The target is a HEPN domain-containing protein from Aquificota.

Target sequence: MSKGFLKTAEQLYELGKKSRGEKSEFAFRSAISRAYYGVLWYIRDFYKLRESEDLHKIVLKQIDKKHGLLVKKLFLELKYARVDADYKKKNLKDIKLIDKNTAGYYIKLANALIKYIERGL

Starting nanobody binder, numbered sequentially like the target: EVQLVESGGGLVQPGGSLRLSCAASGFDFGDYSMSWVRQAPGKGLEWVSYISPLSILINYADSVKGRFTISRDNSKNTLYLQMNSLRAEDTASYYCARDDEDDGSLDVWGQGTLVTVSS

Co-folded model of the target and the binder:
């Protein structure tokens, strides 16, 4: 599950780089969203968490319990990026996101988070 | 108690500058995205700018892009809005607000600070 989301995030990132205009922006937004879910499912599997309700909150509680402030702040940063990517219209925030540099950063952040969790940081 | 308190508003001539501050208390400021929203007299709310917890994702409304700069100092629990090249249409009450971590709605608001751009 986690590897599938992360691979999809990379594919959407490449699509965004090869696209222009709105198609590029939506590909980059989708890449961020898939990168977040890649991390979310990775942490679920790493700690063998049982999903019964809000996985986002369960994972955040596990990070808060098991890791230091750096990992928590990076996770929340990525979580907020996913909220922006998925819910822009719902919040009436008609703001332009987002070039390849921003999407690329969040994909790198997702991969770094996985490594930090493995190291117990 | 969760609280946001804006300051720095006032009267300024067109072309002038102001820096707004928003002091946060009662919550872990560095864990939240923050927004600036304004309301011109007799108008609806207009979102102005957004900043993610680590200042990586920053966005502006087209009407202020290039003139306004959002920033934060998480060690001081403070959000800022630097407003340059001010115009009459920037006259408004400016609010800082906390973005909800689940859906991005603005769930905590300050009282607002009035900015008047007039000759």
């Amino acid at each position: 599950m986690s590897k599938g989301f992360l691979k999809t995030a990379e594919q959407l990132y490449e699509l965004g780089k090869k696209s222009r205009g709105e198609k590029s922006e939506f590909a980059f937004r989708s890449a961020i969203s898939r990168a977040y879910y890649g991390v979310l499912w990775y942490i679920r599997d790493f700690y063998k968490l049982r999903e019964s309700e809000d996985l986002h909150k369960i994972v955040l509680k596990q990070i808060d319990k098991k890791h230091g402030l750096l990992v928590k702040k990076l996770f929340l940063e990525l979580k907020y990026a996913r909220v922006d990517a998925d819910y822009k219209k719902k919040n009436l925030k008609d703001i332009k996101l987002i070039d390849k540099n921003t999407a690329g950063y969040y994909i790198k952040l997702a991969n770094a988070l996985i490594k930090y969790i493995e190291r117990g940081l | 108690e969760v609280q946001l308190v804006e300051s720095g508003g006032g009267l300024v001539q067109p072309g002038g500058s102001l820096r707004l501050s928003c002091a946060a208390s009662g919550f872990d400021f560095g864990d939240y995205s923050m927004s600036w929203v304004r309301q011109a007299p007799g108008k609806g709310l207009e979102w102005v700018s957004y900043i993610s917890p680590l200042s990586i994702l920053i966005n502006y409304a087209d009407s202020v892009k290039g003139r306004f700069t959002i920033s934060r100092d998480n060690s001081k629990n403070t959000l800022y809005l630097q407003m340059n090249s001010l115009r009459a249409e920037d006259t408004a009450s400016y609010y800082c607000a906390r973005d909800d971590e689940d859906d991005g709605s603005l769930d905590v608001w300050g009282q607002g600070t009035l900015v008047t751009v007039s000759s």

Every structure and binding verdict here comes from computation, not from experiment.

## Round 1: CDR1 and CDR3

Here is the call for D31E and S33A in CDR1, with D99T and D100T in CDR3: predicted binding is up. The longer E31 keeps the salt bridge to target K72 but loses the one to K73. A33 still packs against target Y80, T99 keeps a backbone hydrogen bond to it, and position 100 only grazes it. Less charge near that aromatic ring may help, but we cannot credit any one mutation. All four carry forward.

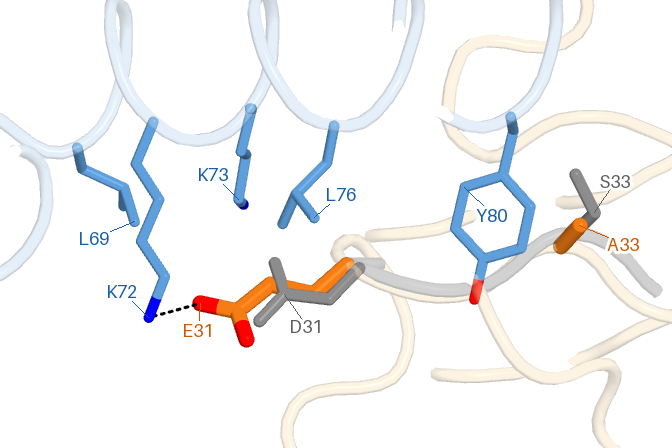
D31E and S33A near target K72, K73, L76 and Y80, with old side chains gray, new ones orange and target residues blue. Dashes in these pictures mark polar contacts in a single prediction; only those that persist from model to model count as bonds in the text.

## Round 2: positions 35 and 52

Given S35R in CDR1 and S52T in CDR2, the variant is expected to surpass the running best. T52 keeps serine's hydrogen bond to target E77 and adds packing against Y80, plausibly through its extra methyl. Binder Y50 also gains contacts with target Y80 and D84. Position 35, previously out of contact, now puts a positive charge near target K89, which hardly explains a gain. Both mutations stay.

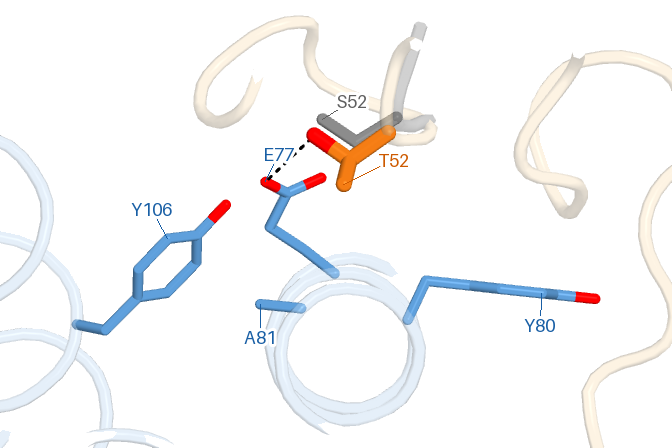
S52T beside target E77, Y80, A81 and Y106.

## Round 3: positions 35 and 102

The R35M, D102E variant shows much poorer predicted binding. M35 removes the like-charge pairing with target K89 and makes no steady contact. In CDR3, D102 was by now only brushing the target; E102 reaches a salt bridge with target K57, but also approaches the negative D54. That mixed exchange does not readily explain so large a drop. We keep neither mutation.

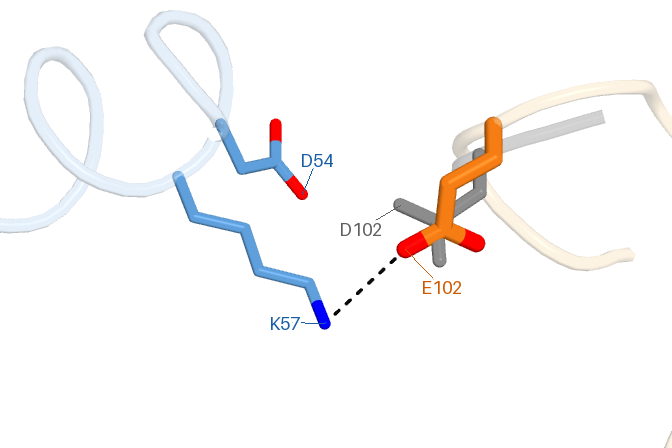
D102E with target D54 and K57.

## Round 4: position 56

Introducing I56T into CDR2 lowers predicted affinity. Isoleucine packs against target E77, Y105 and Y106. Threonine still touches both tyrosines and now hydrogen-bonds to E77. Those bonds apparently fail to repay the loss of hydrophobic bulk beside the rings, so I56 stays.

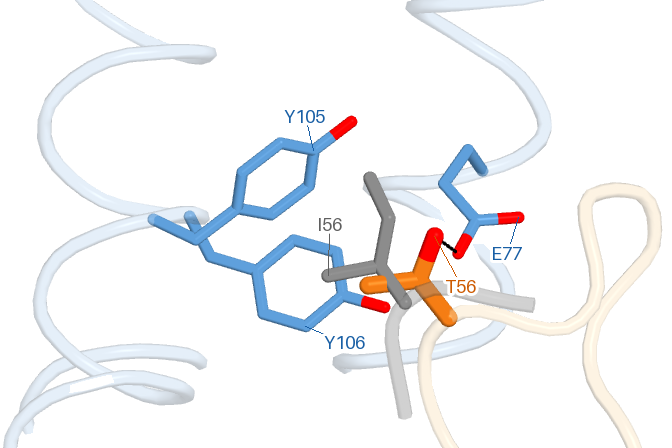
I56T among target E77, Y105 and Y106.

## Round 5: positions 52 and 103

Due to T52Q and the CDR3 mutation D103I, the predicted interaction is badly undermined. T52 was bonding to target E77 and packing on Y80, while D103 rested against target Y87. The variant has no reliable docked position, so we cannot read its contacts. Glutamine may be too long for threonine's place, though either mutation could be responsible. Both are dropped.

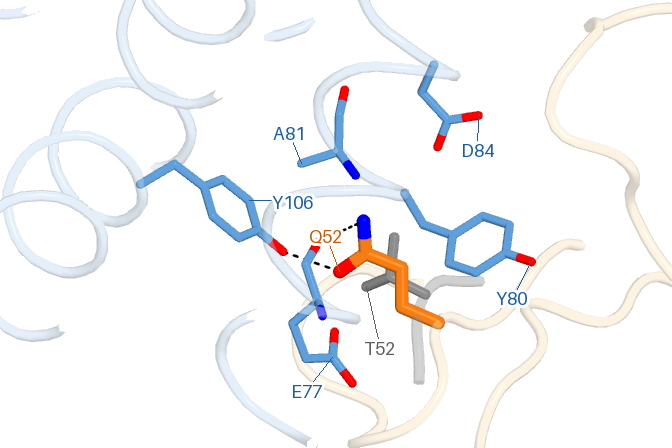
T52Q with target E77, Y80, A81 and D84.

## Round 6: position 59

With N59Y modifying CDR2, predicted affinity holds about steady. Like asparagine, tyrosine hydrogen-bonds to target D84 and packs against K96. It adds packing on D84, while binder Y50 and T52 lose contacts around target Y80 and D84. Gains and losses may cancel, and the running best keeps N59.

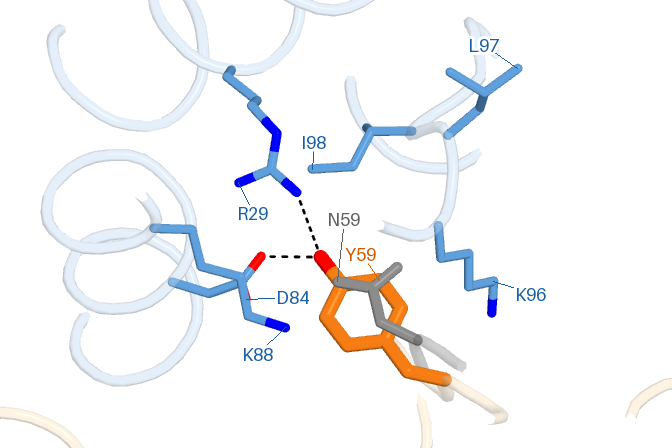
N59Y near target R29, D84 and K96.

## Round 7: position 57

Here is the call for L57H in CDR2: predicted binding is down. Leucine packs against target A81, D84 and Y106, with a backbone hydrogen bond to Y106. Histidine gives all that up and leans on K96, in a target loop. A flat, polar ring seems a poor substitute for leucine against these helices. L57 stays.

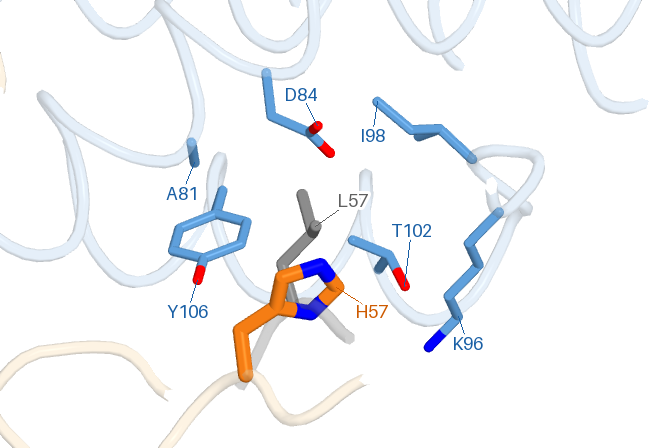
L57H with target A81, D84, K96 and Y106.

## Round 8: position 101

Given E101G in CDR3, the variant is expected to bind better than the running best. Glutamate packs against target K79 and Y80 and forms a salt bridge with K79; glycine scarcely reaches either. But look next door: binder D102 gains packing on target H56 and a backbone hydrogen bond to R82. Glycine's flexibility probably lets the loop settle differently, outweighing what it gives up. This variant becomes the running best.

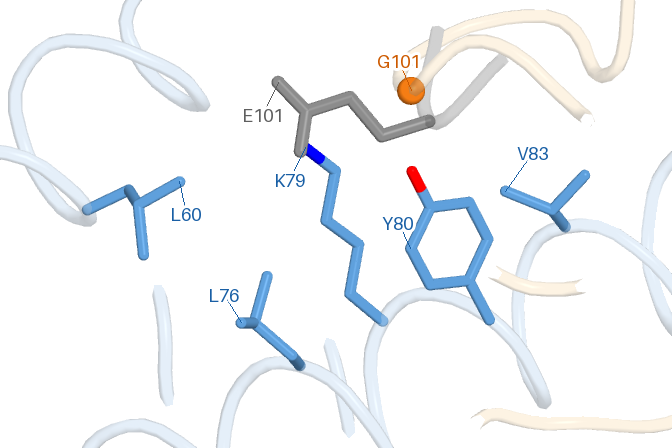
E101G near target K79, Y80 and V83.

## Round 9: positions 57 and 59

The L57I, N59M variant shows poorer predicted binding. Isoleucine still packs against target A81, D84 and Y106, but loses leucine's contact with T102 and the backbone bond to Y106. Methionine touches target D84 but cannot replace asparagine's hydrogen bond, and it leaves K96. Binder Y50 picks up a bond to D84, seemingly without making up the difference. Shape at 57 or polarity at 59 could matter, and neither mutation is kept.

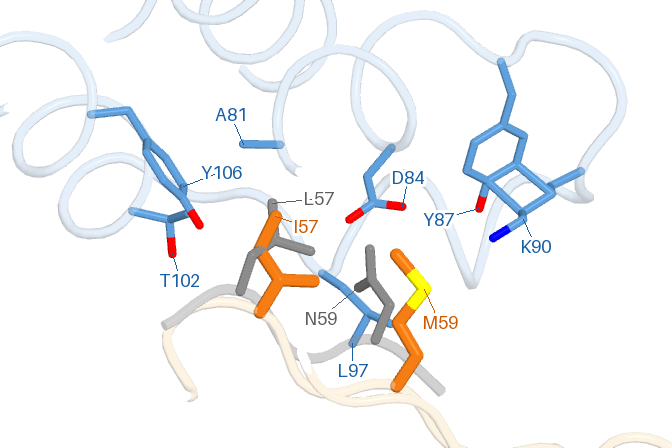
L57I and N59M around target A81, D84, T102 and Y106.

## Round 10: positions 31 and 102

Introducing E31R and D102E sharply lowers predicted affinity. The binder shifts on the target. R31 abandons the salt bridge to target K72 and the packing on L76, moving to G120 and L121 at the chain's end. E102 only skims target K73, whereas D102 engaged H56, K79 and R82. Charge reversal beside K72 is a plausible cause, but D102E also featured in round 3's large drop. We discard both.

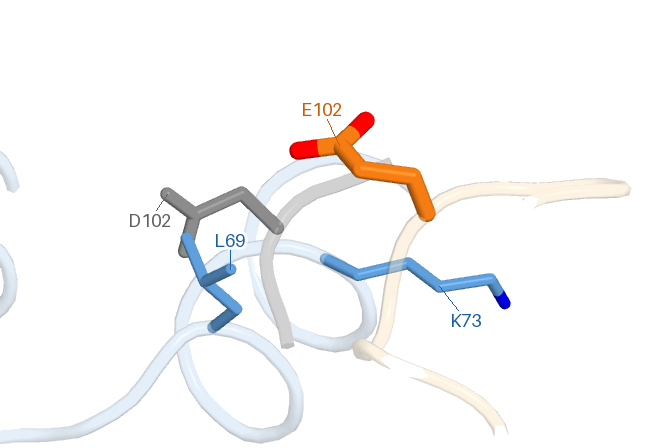
D102E with target L69 and K73, the old binder laid onto the new pose.

## Round 11: positions 54 and 59

Due to L54R and N59Y, both in CDR2, the modelled interaction is severely weakened. No dependable binding arrangement emerges. L54 had packed against target E77 and bonded to it through the backbone, while N59 held target D84. Since N59Y alone was neutral in an earlier background, suspicion falls on arginine, even with an acidic partner nearby. The running best stands.

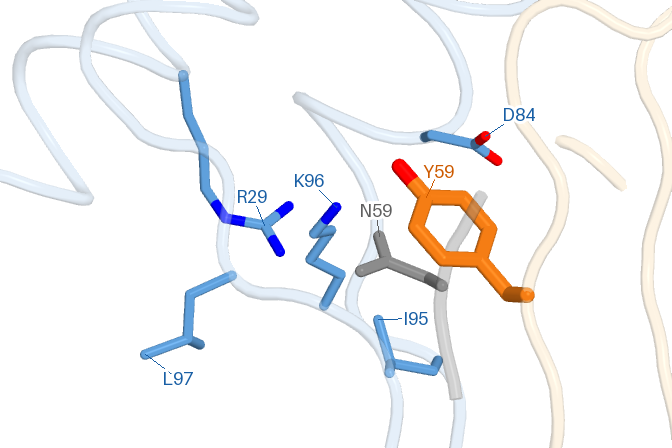
N59Y with target R29, D84 and K96.

## Round 12: positions 101 and 103

With G101L and D103L altering CDR3, predicted affinity falls steeply. Both original residues only graze the target. L101 adds backbone hydrogen bonds to target K79 and Y80 and packs on Y80, while L103 makes no lasting contact. Binder D102, however, loses its hold on target H56 and R82. This looks like round 8 in reverse, although D103L may contribute. Neither is kept.

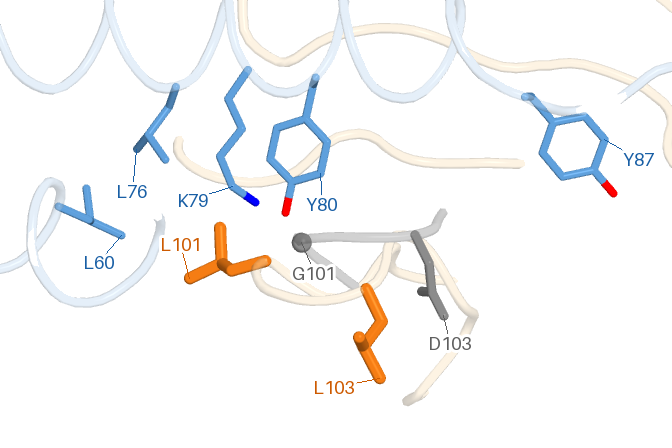
G101L and D103L near target K79, Y80 and Y87.

## Round 13: positions 52 and 101

Here is the call for T52N and G101K: predicted binding is far down. We get no trustworthy placement of the binder. Asparagine lacks the methyl that threonine can offer target Y80, and lysine puts bulk and positive charge near target K79, where glycine took little room. Either could do the damage, and both are dropped.

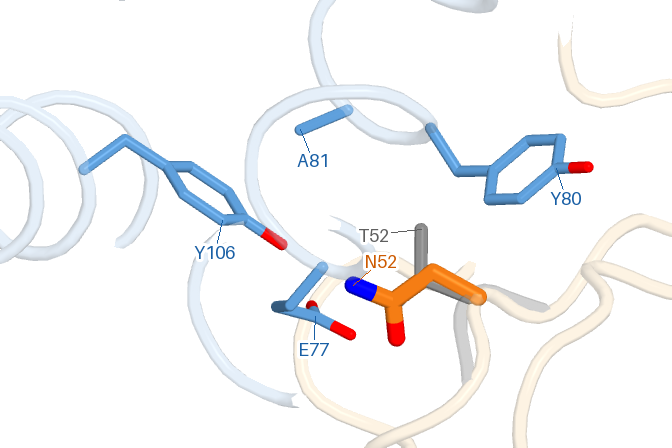
T52N with target E77, Y80 and A81, the variant laid onto the earlier design's pose.

## Round 14: positions 55 and 103

Given S55P in CDR2 and D103Y, the variant is expected to fall far short of the running best. Its position on the target is unresolved. S55 only brushed target E77, and D103 only brushed V83 and Y87, so lost contacts explain little. Proline may distort CDR2, or tyrosine may crowd CDR3. We keep neither.

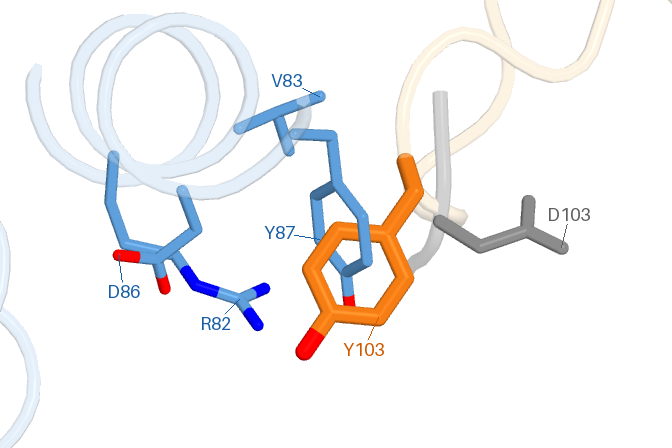
D103Y near target R82, V83 and Y87, the variant laid onto the earlier design's pose.

## Round 15: position 103

The D103S variant shows essentially unchanged predicted binding. Aspartate grazes target V83 and Y87, and serine grazes only V83. The charge here therefore seems dispensable, at least when another small polar residue replaces it. The running best retains D103.

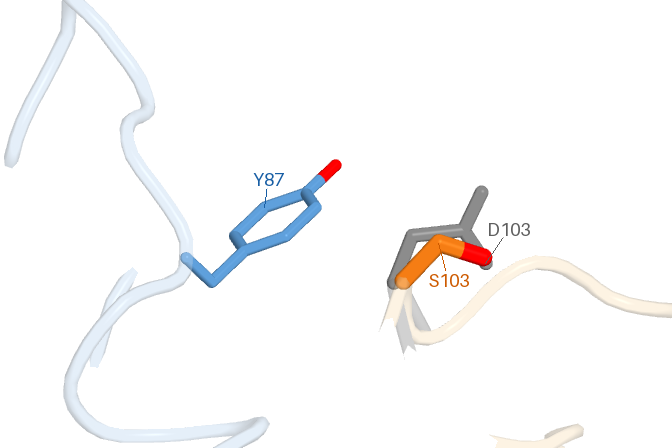
D103S with target Y87.

## Round 16: positions 31 and 57

Introducing E31I and L57A greatly lowers predicted affinity, leaving no convincing docked structure. Isoleucine cannot form E31's salt bridge to target K72, and alanine is probably too small to span target A81, D84, T102 and Y106 as leucine does. We cannot separate the two effects, and both mutations are discarded.

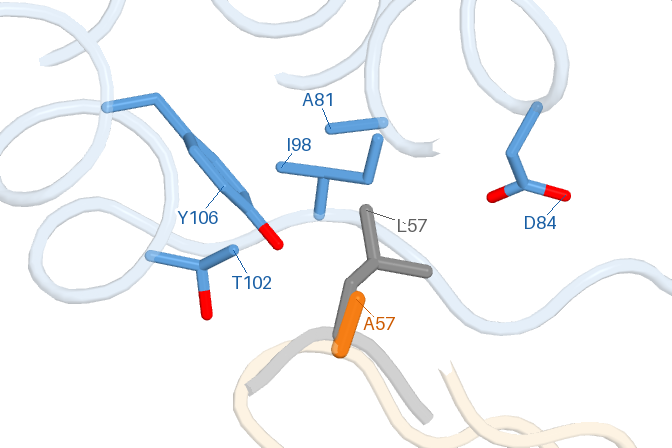
L57A among target A81, D84, T102 and Y106.

## What the predictions favor

The overall best is the round 8 design, carrying D31E, S33A, S35R, S52T, D99T, D100T and E101G. It is predicted to bind far better than the start, with moderate confidence in the modelled interface.

Final sequence: EVQLVESGGGLVQPGGSLRLSCAASGFDFGEYAMRWVRQAPGKGLEWVSYITPLSILINYADSVKGRFTISRDNSKNTLYLQMNSLRAEDTASYYCARTTGDDGSLDVWGQGTLVTVSS

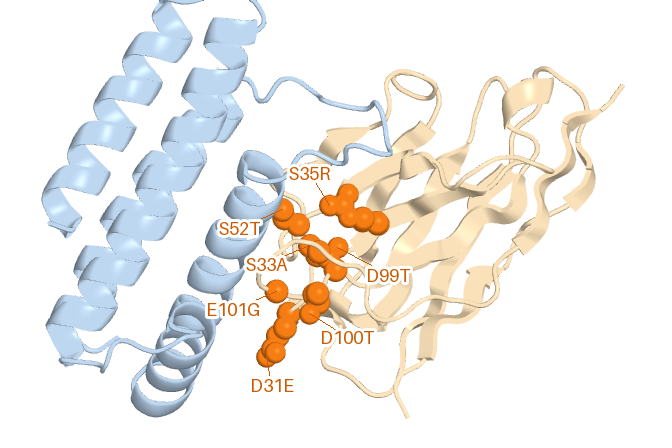
The whole final complex, with the target pale blue, the binder pale orange and side chains that differ from the start as orange spheres.

The predictions favor a binder centered on the target helix bearing E77, Y80 and D84. Binder A33, Y50, T52, P53 and T99 gather around target Y80, with the compact hydroxyl side chain at 52 also bonding to E77. CDR2 supplies hydrophobic packing: leucine at 54 against target E77, isoleucine at 56 against Y105 and Y106, and leucine at 57 against A81, T102 and Y106. Position 59 appears to want a hydrogen-bond donor for target D84, either asparagine or tyrosine.

At the edges, the models favor an acid at binder 31 facing target K72, and glycine at 101 beside an aspartate at 102 that reaches target H56, K79 and R82. Position 103 accepts aspartate or serine.

The clearest things to avoid are threonine at 56 and histidine at 57. Amides at 52, arginine at 54, proline at 55, glutamate at 102, loss of the acid at 31 and bulk at 101 or 103 are also suspect, though each was tried only alongside another mutation. Above all, an added salt bridge or hydrogen bond does not ensure better predicted binding here; preserving the packing and the neighboring contacts seems to matter more.